Designing a minibinder against a DUF1934 domain-containing protein

The starting design was a helical minibinder of 67 residues, and it could not be placed on its target with any confidence. That target was a DUF1934 domain-containing protein from Candidatus Faeciplasma. All structures and binding outcomes here were computed, and none was measured.

Target sequence: MRDAIISIKSIQTSGEETDTTEIITEGQYVIVSFDGSLLIRYNETEATGYDGSTTTVNVIDGKWLKMIRTGSSEAELLVELDKKNYCHYNTPFGSLTMGVSAEKVEASYSDEGAHVLAEYIIDVNSLLVGKYSLKIDVRPV

Starting binder: MLSRKELLREVLEGARSGRFTRRQRAIARAVDRYFYENPRARYDPPLQAIRRLLRRIYRAVRRKYGE

Here is the predicted structure of the unmutated complex.
Amino acid sequence: MRDAIISIKSIQTSGEETDTTEIITEGQYVIVSFDGSLLIRYNETEATGYDGSTTTVNVIDGKWLKMIRTGSSEAELLVELDKKNYCHYNTPFGSLTMGVSAEKVEASYSDEGAHVLAEYIIDVNSLLVGKYSLKIDVRPV
Amino acid sequence: MLSRKELLREVLEGARSGRFTRRQRAIARAVDRYFYENPRARYDPPLQAIRRLLRRIYRAVRRKYGE
């Protein structure tokens, strides 16, 4: 895998409220030769609240994005075009079922790195939460 | 006494019905505060969805009950 600076920008819109979060961290990326997917990996820190965990993002342009956290905290998000997926999410206060409806999954390469954009709609136990945009930029070091 | 793993269900039941018991309102406040102030819940895209839902629910509780 190749060393990179990874920028993760998340935008959430619920009703008329919009919330934006951005994280810049060191990590690695590779193009998986078996299926041509983009794989991005980074370690979480105390600043993110998931110290001791590793987050992996795997994406195929125009098809799906999978985000997996392993280690001290475990989580999975699957954003897949053309079908609704359900993720189960454990919190200190109980488990939730999250429905994920993909609107866009894009990934591209350039001589300056890689770019990922996913747009999706989430419900939690059938309660509509809102619309989400996840933008990941990878800049090789 | 409910285990910690059942508290979210209480809040979501209140949100679905549109009515909160006194206990459910107290739980909603505690869970919202935890997720809102806890660094572990602040930036993860799936948990941000949960955090925003809980904030919206608690804001509705405050609006309806003055809490």
């Amino acid at each position: 895998m190749r060393d990179a600076i990874i920028s993760i920008k998340s935008i959430q819109t619920s009703g008329e409220e919009t919330d934006t979060t951005e994280i810049i961290t060191e990590g690695q990326y590779v193009i998986v030769s078996f299926d041509g997917s983009l794989l991005i990996r980074y370690n979480e820190t105390e600043a993110t609240g998931y110290d001791g965990s590793t987050t992996t993002v795997n994406v195929i342009d125009g098809k799906w994005l999978k985000m997996i956290r392993t280690g001290s905290s475990e989580a999975e998000l699957l954003v897949e075009l053309d079908k609704k997926n359900y993720c189960h999410y454990n919190t200190p206060f109980g488990s939730l079922t999250m429905g994920v409806s993909a609107e866009k999954v894009e990934a591209s390469y350039s001589d300056e790195g890689a770019h990922v954009l996913a747009e999706y709609i989430i419900d939690v136990n059938s309660l509509l939460v809102g619309k989400y945009s996840l933008k990941i930029d990878v800049r090789p070091v | 006494m409910l285990s910690r793993k059942e508290l979210l269900r209480e809040v979501l039941e209140g949100a679905r019905s549109g009515r909160f018991t006194r206990r459910q309102r107290a739980i909603a406040r505690a869970v919202d505060r935890y997720f809102y102030e806890n660094p572990r819940a602040r930036y993860d895209p799936p948990l941000q969805a949960i955090r925003r839902l809980l904030r919206r629910i608690y804001r509705a509780v405050r609006r309806k009950y003055g809490e």

Each design mutated the binder and was compared with the parent sequence, the best one up to that point.

Design 1. Leu8Glu/Arg55Pro changed helices 1 and 4, where neither residue had a reliable partner. The variant was predicted to be a weaker binder than the parent sequence and was dropped. Its position remained uncertain, so contacts offered no explanation, although proline often disrupts a helix.

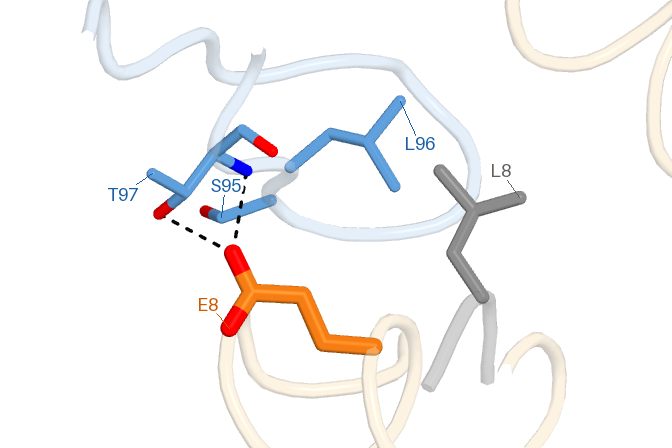
Leu8Glu near target Ser95, Leu96 and Thr97, with the old binder laid onto the new pose; in close-ups, old side chains are gray, new ones orange and target residues blue. Here and below, any dashes link polar atoms that lie close in one sampled model; only those that persist from model to model count as bonds in the text.

Design 2. Tyr43Phe removed a hydroxyl in helix 3, again from a residue with no assignable contacts. With this mutation applied, predicted binding went down, and tyrosine stayed. The binder still had no settled placement, leaving the reason unclear.

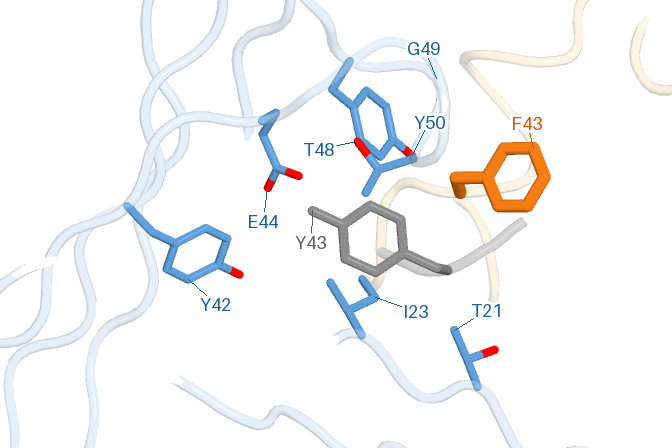
Tyr43Phe with target Thr21, Ile23, Thr48 and Tyr50.

Design 3. Ala30Glu/Val31Met lengthened neighbouring side chains in helix 2, whose partners were still undefined. The pair strengthened predicted binding and gave us a new parent sequence. Met31 now rested against target Phe93, while Glu30 had no consistent partner. A flexible, nonpolar methionine suits an aromatic ring and may have helped anchor the binder, but neither mutation was tested alone.

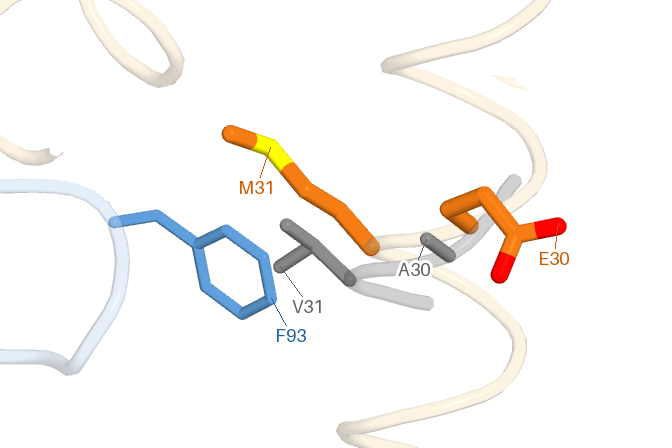
Ala30Glu/Val31Met with target Phe93.

Design 4. Lys5Gln/Arg9Gln/Pro46Gln/Gln48Arg came next. In helix 1, Lys5 grazed target Phe93 and Gly94, and Arg9 had no regular partner. In helix 4, Pro46 lay against target Tyr89 and Met98, and Gln48 hydrogen-bonded to target Ser10 and Gln12. With these mutations, the binder was expected to bind more tightly, and all were carried forward. Gln5 bonded to the target's Ser95 backbone, Gln9 to its Asn125, and Gln46 to its Glu76 backbone. Arg48 formed a salt bridge with target Asp19 and bonded to the Ser10 and Asp19 backbones. These polar links probably outweighed the backbone bonds lost by binder Arg4 and Leu8, though the credit could not be divided.

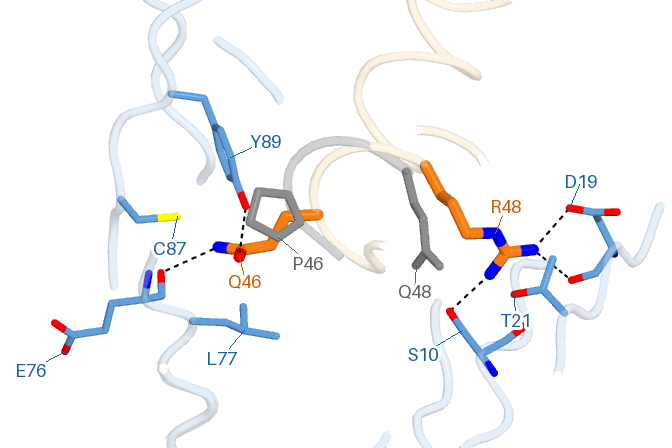
Pro46Gln/Gln48Arg with target Ser10, Asp19, Thr21, Glu76 and Tyr89.

Design 5. Arg56Gln shortened a helix 4 residue that hydrogen-bonded to target Ser14 and the backbone of Leu128 and Val129. Predicted binding went down, and arginine was retained. Glutamine kept only the Ser14 bond, suggesting that arginine's reach to the target backbone mattered.

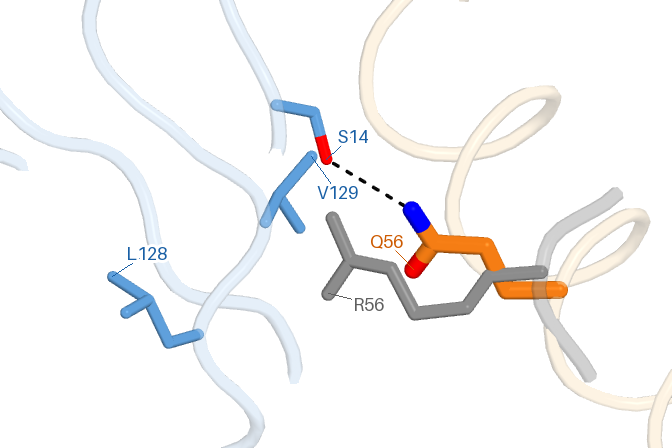
Arg56Gln with target Ser14, Leu128 and Val129.

Design 6. Gln5Phe replaced the helix 1 amide that touched target Gly94 and bonded to the Ser95 backbone. This variant was a weaker predicted binder than its parent and was set aside. Phenylalanine still met Gly94 but lost the hydrogen bond, and binder Leu12 and Arg16 left target Leu127. The bulky, nonpolar ring may have unseated the helix.

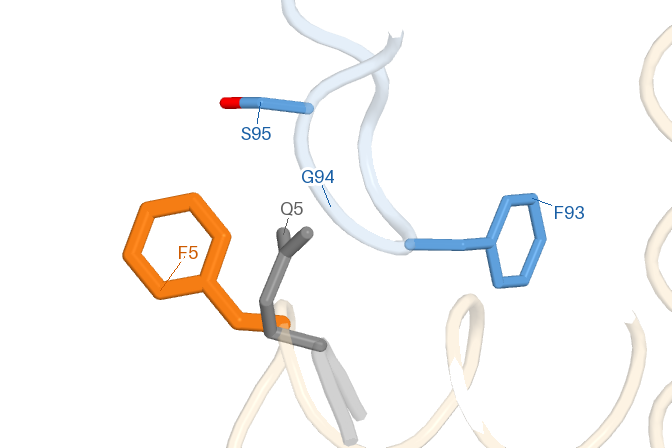
Gln5Phe with target Phe93, Gly94 and Ser95.

Design 7. Phe35Leu/Pro45Ala altered a helix 2 ring lying against target Thr91 and a helix 4 proline that brushed target Ser10, Met67, Tyr120 and Tyr132. Once they were applied, predicted binding fell sharply, and the parent sequence stood. The binder could no longer be placed reliably. Losing either the ring's bulk or the proline's rigidity might have been responsible.

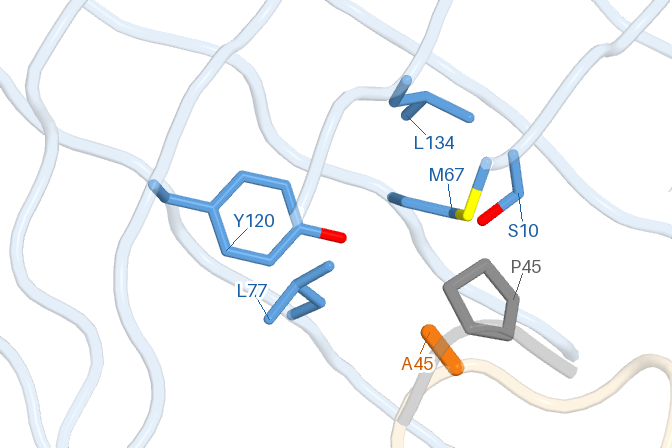
Pro45Ala with target Ser10, Met67, Leu77, Tyr120 and Leu134.

Design 8. Ile27Phe changed a helix 2 residue that had no lasting contact with the target. It strengthened predicted binding and joined the parent sequence. Phe27 reached target Phe93, while binder Leu8 gave up its contact there. The larger side chain probably closed a gap and allowed favorable packing between the aromatic rings.

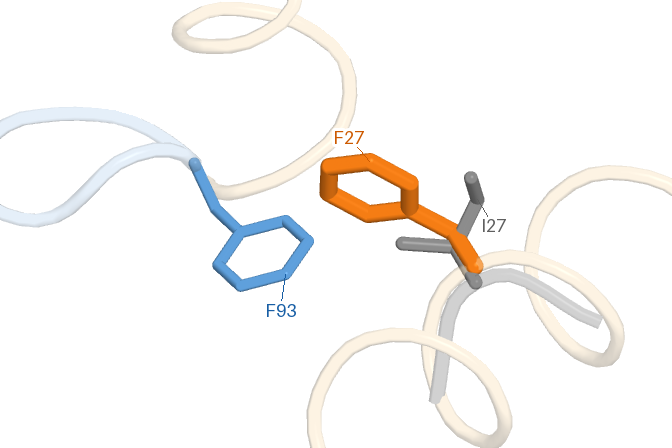
Ile27Phe with target Phe93.

Design 9. Arg48Ala trimmed the helix 4 side chain that paired with target Asp19, bonded to Ser10 and Thr21, and touched Gln12. The binder was now expected to bind less tightly, so arginine stayed. Alanine only skimmed target Gln12 and Tyr132. Binder Arg52 took up a salt bridge with Asp19, but that apparently could not replace the whole hydrogen-bond network.

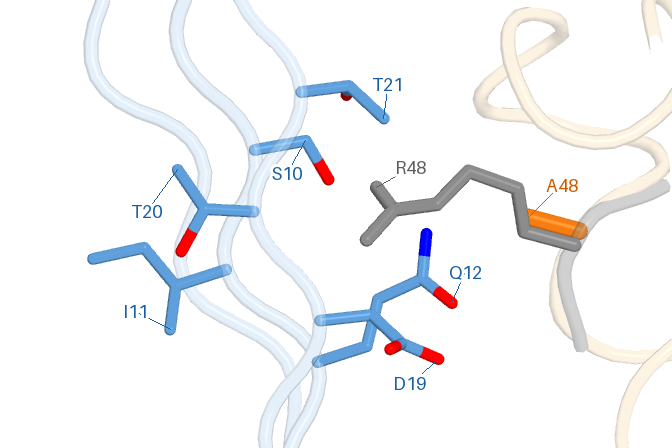
Arg48Ala with target Ser10, Gln12, Asp19 and Thr21.

Design 10. Tyr34Trp enlarged a helix 2 ring that sat against target Pro92 and Phe93. Predicted binding stayed about level, and the parent sequence was kept. Tryptophan met the same partners, so either ring seemed adequate. Binder Gln9 lost its bond to target Asn125 at little apparent cost.

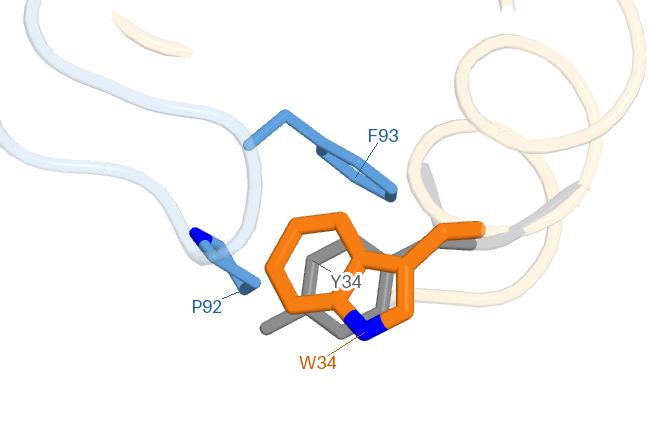
Tyr34Trp with target Pro92 and Phe93.

Design 11. Arg4Leu/Glu30Val/Phe35Lys changed residues around target Phe93, which all of them touched. Arg4, in helix 1, also bonded to the target's Pro92 backbone, and Phe35, in helix 2, met its Thr91. The variant was predicted to be a much weaker binder and was discarded. Leu4 and Val30 still touched Phe93, but the Pro92 bond vanished, Lys35 found no stable partner, and binder Gln5 changed partners. Trading a packed ring for a charge was a plausible cause, though not an isolated one.

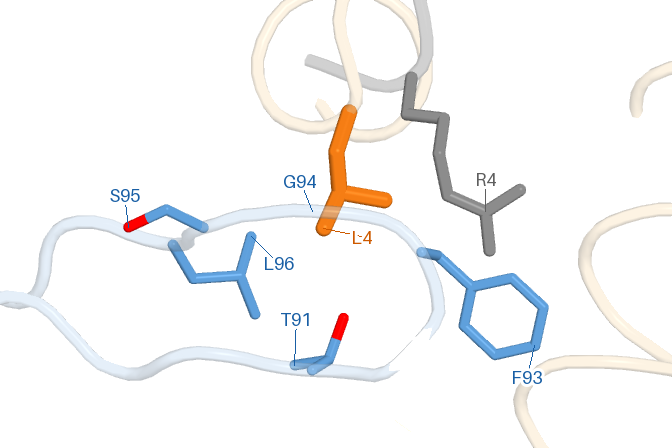
Arg4Leu with target Thr91, Phe93, Gly94 and Leu96, the old binder laid onto the new pose.

Design 12. Glu30Asp shortened the helix 2 acid beside target Phe93. With it applied, predicted binding stayed roughly flat, and glutamate remained. Aspartate still touched the ring, although binder Phe35 lost that contact and Gln9 again let go of target Asn125. Side-chain length seemed to matter little here.

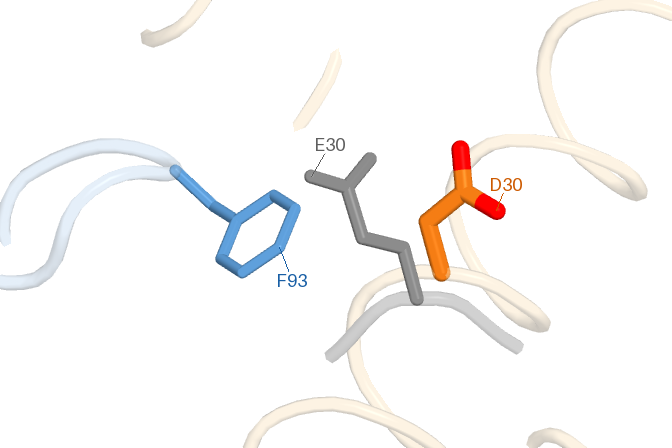
Glu30Asp with target Phe93.

Design 13. Ser17Arg/Tyr36Arg/Pro39Ile spanned helices 1, 2 and 3. Ser17 and Tyr36 had no regular partners, and Pro39 just reached target Thr48. Together the mutations strengthened predicted binding, and they were adopted. Neither arginine engaged the target consistently, and Ile39 only brushed target Ala47, Thr48 and Gly49. Such light contacts did not explain the gain.

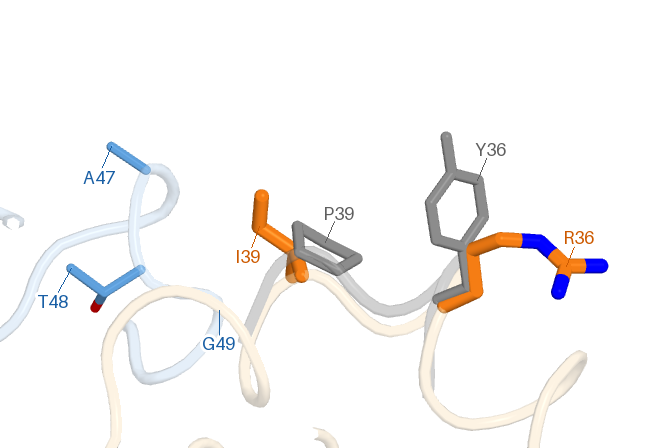
Tyr36Arg/Pro39Ile with target Ala47, Thr48 and Gly49.

Design 14. Arg56Gln returned in the new parent sequence, where this helix 4 arginine bonded to the target backbone at Leu128 and Val129. The mutant was expected to bind less tightly and was not kept. Glutamine bonded to target Ser14 and Val129 but missed Leu128, and binder Arg40 left target Gly49. Both glutamine designs lacked the Leu128 bond, pointing to it as the valuable one.

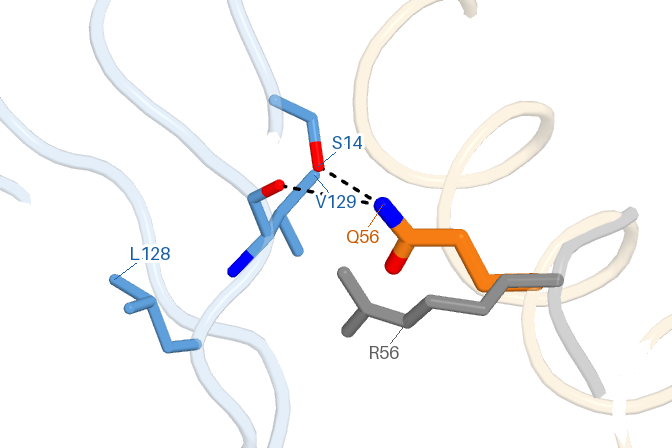
Arg56Gln with target Ser14, Leu128 and Val129.

Design 15. Ala41Ser added a hydroxyl at a helix 3 position with no persistent target contact. Predicted binding went down, and alanine stayed. Serine bonded to the target's Thr48 backbone and touched its Tyr50, but neighbouring binder Arg40 lost its hold on target Gly49 and Tyr50. The new bond seemed to cost more than it brought.

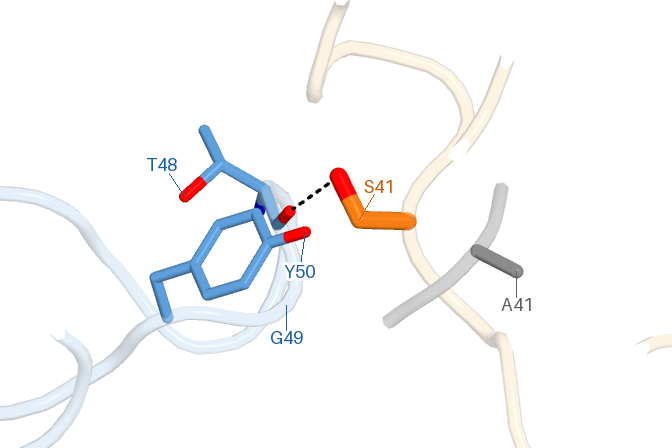
Ala41Ser with target Thr48, Gly49 and Tyr50, the old binder laid onto the new pose.

Design 16. Phe27Leu/Arg48Gln/Arg52Leu changed the helix 2 ring against target Phe93 and a pair of helix 4 arginines. Arg48 held target Ser10 and Asp19, while Arg52 lay across target Gln12, Ser14 and Val129 and paired with Glu17. The variant was a far weaker predicted binder, and the parent sequence stood. Leu27 still met Phe93, but Gln48 touched only Gln12, and Leu52 only Val129. Losing the salt bridges to this acidic patch probably contributed, as may the loss of the ring.

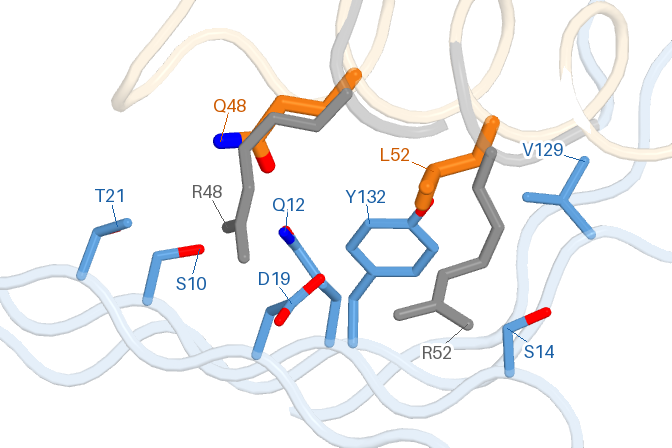
Arg48Gln/Arg52Leu with target Ser10, Gln12, Ser14, Asp19 and Val129.

Design 17. Tyr34His/Asp44Glu/Arg48Ala involved the helix 2 ring against target Pro92 and Phe93, a loop acid bound to target Tyr50 and Arg69, and the helix 4 arginine at target Ser10 and Asp19. When they were applied, predicted binding dropped steeply, and none was retained. His34 lost Pro92, Glu44 kept its partners and added target Tyr89, and Ala48 merely grazed target Gln12. Arg48Ala had hurt alone, so it likely explained part of the fall.

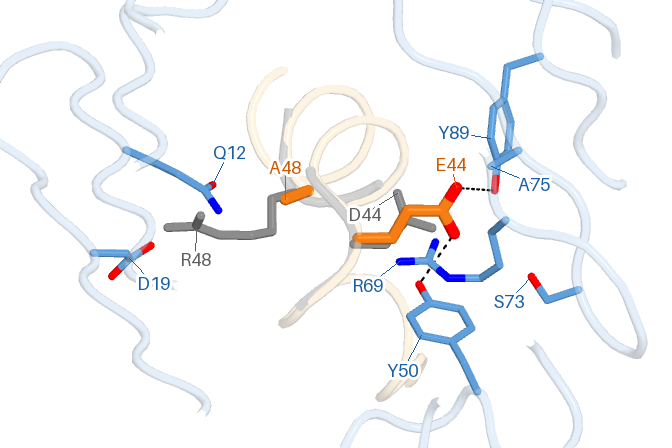
Asp44Glu/Arg48Ala with target Gln12, Asp19, Tyr50, Arg69 and Tyr89.

Design 18. Arg4Gly/Arg40Val/Arg52Lys replaced arginines in helices 1, 3 and 4. On the target, Arg4 held Pro92 and Phe93, Arg40 held Gly49 and Tyr50, and Arg52 met Gln12, Ser14, Glu17 and Val129. The mutations greatly weakened predicted binding and were dropped. Gly4 and Val40 lost their backbone bonds and kept only glancing contacts. Lys52 preserved the Glu17 salt bridge but left Ser14 and Val129. Several lost footholds probably added up.

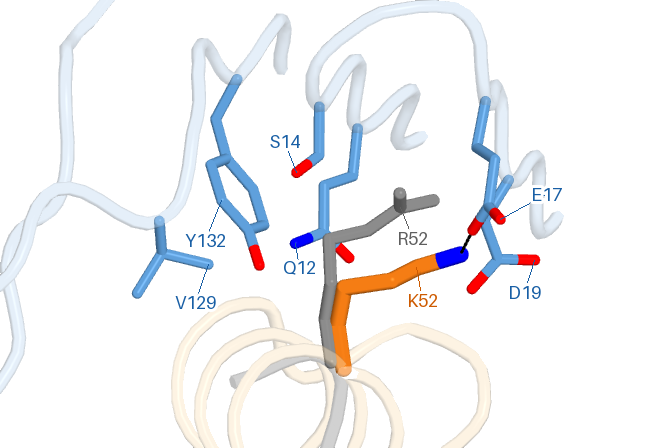
Arg52Lys with target Gln12, Ser14, Glu17 and Val129.

Design 19. Asn38Asp put a charge on a binder loop residue that had no consistent target partner. With it, the binder was expected to bind more tightly, and it was kept. Asp38 stayed clear of the target, so the effect was presumably indirect. Binder Arg42 gained a backbone bond to target Thr21, Gln46 reached target Leu77, and Leu53 reached target Val129. Meanwhile, binder Arg40 lost its bond to target Gly49, and Arg52 its salt bridge to target Glu17.

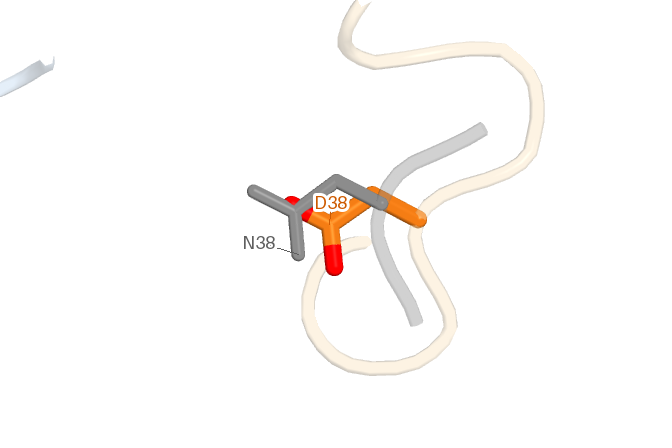
Asn38Asp, with no target residue close enough to be drawn.

Design 19 was the best overall, with a confidently modelled interface and far stronger predicted binding than the start. It carried Lys5Gln/Arg9Gln/Ser17Arg/Ile27Phe/Ala30Glu/Val31Met/Tyr36Arg/Asn38Asp/Pro39Ile/Pro46Gln/Gln48Arg.

Final binder: MLSRQELLQEVLEGARRGRFTRRQRAFAREMDRYFREDIRARYDPQLRAIRRLLRRIYRAVRRKYGE

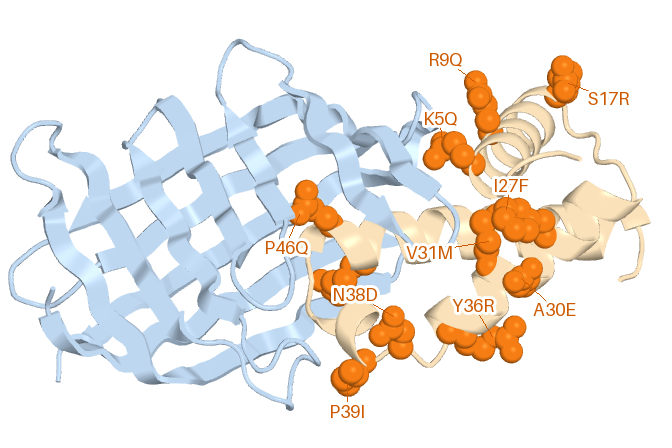
The final complex, with the target pale blue, the binder pale orange and side chains that differ from the start as orange spheres.

So what did this target want? The predictions favored large aromatic or nonpolar side chains around its Phe93, supplied by binder Phe27, Met31, Tyr34 and Phe35, with tryptophan tolerated at 34 and either acid at 30. Binder Leu47, Ala49, Ile50 and Leu53 covered a nonpolar surface including target Tyr89, Met98, Ile122 and Val124, though these positions were never varied.

Elsewhere, the predictions favored long polar side chains: binder Arg48 for target Ser10 and Asp19, Arg56 for the target's Leu128 backbone, and Gln5 for its Ser95 backbone. Binder Asp44 paired with target Arg69, and Tyr43 lay against target Ile23. Arginines at binder positions 4, 40 and 52 also appeared useful, on evidence from combined mutations only. Aspartate was favored at 38 despite making no direct contact.

The predictions argued against shortening binder Arg48 or Arg56, placing phenylalanine at 5 or serine at 41, and, less certainly, giving up the ring at 35.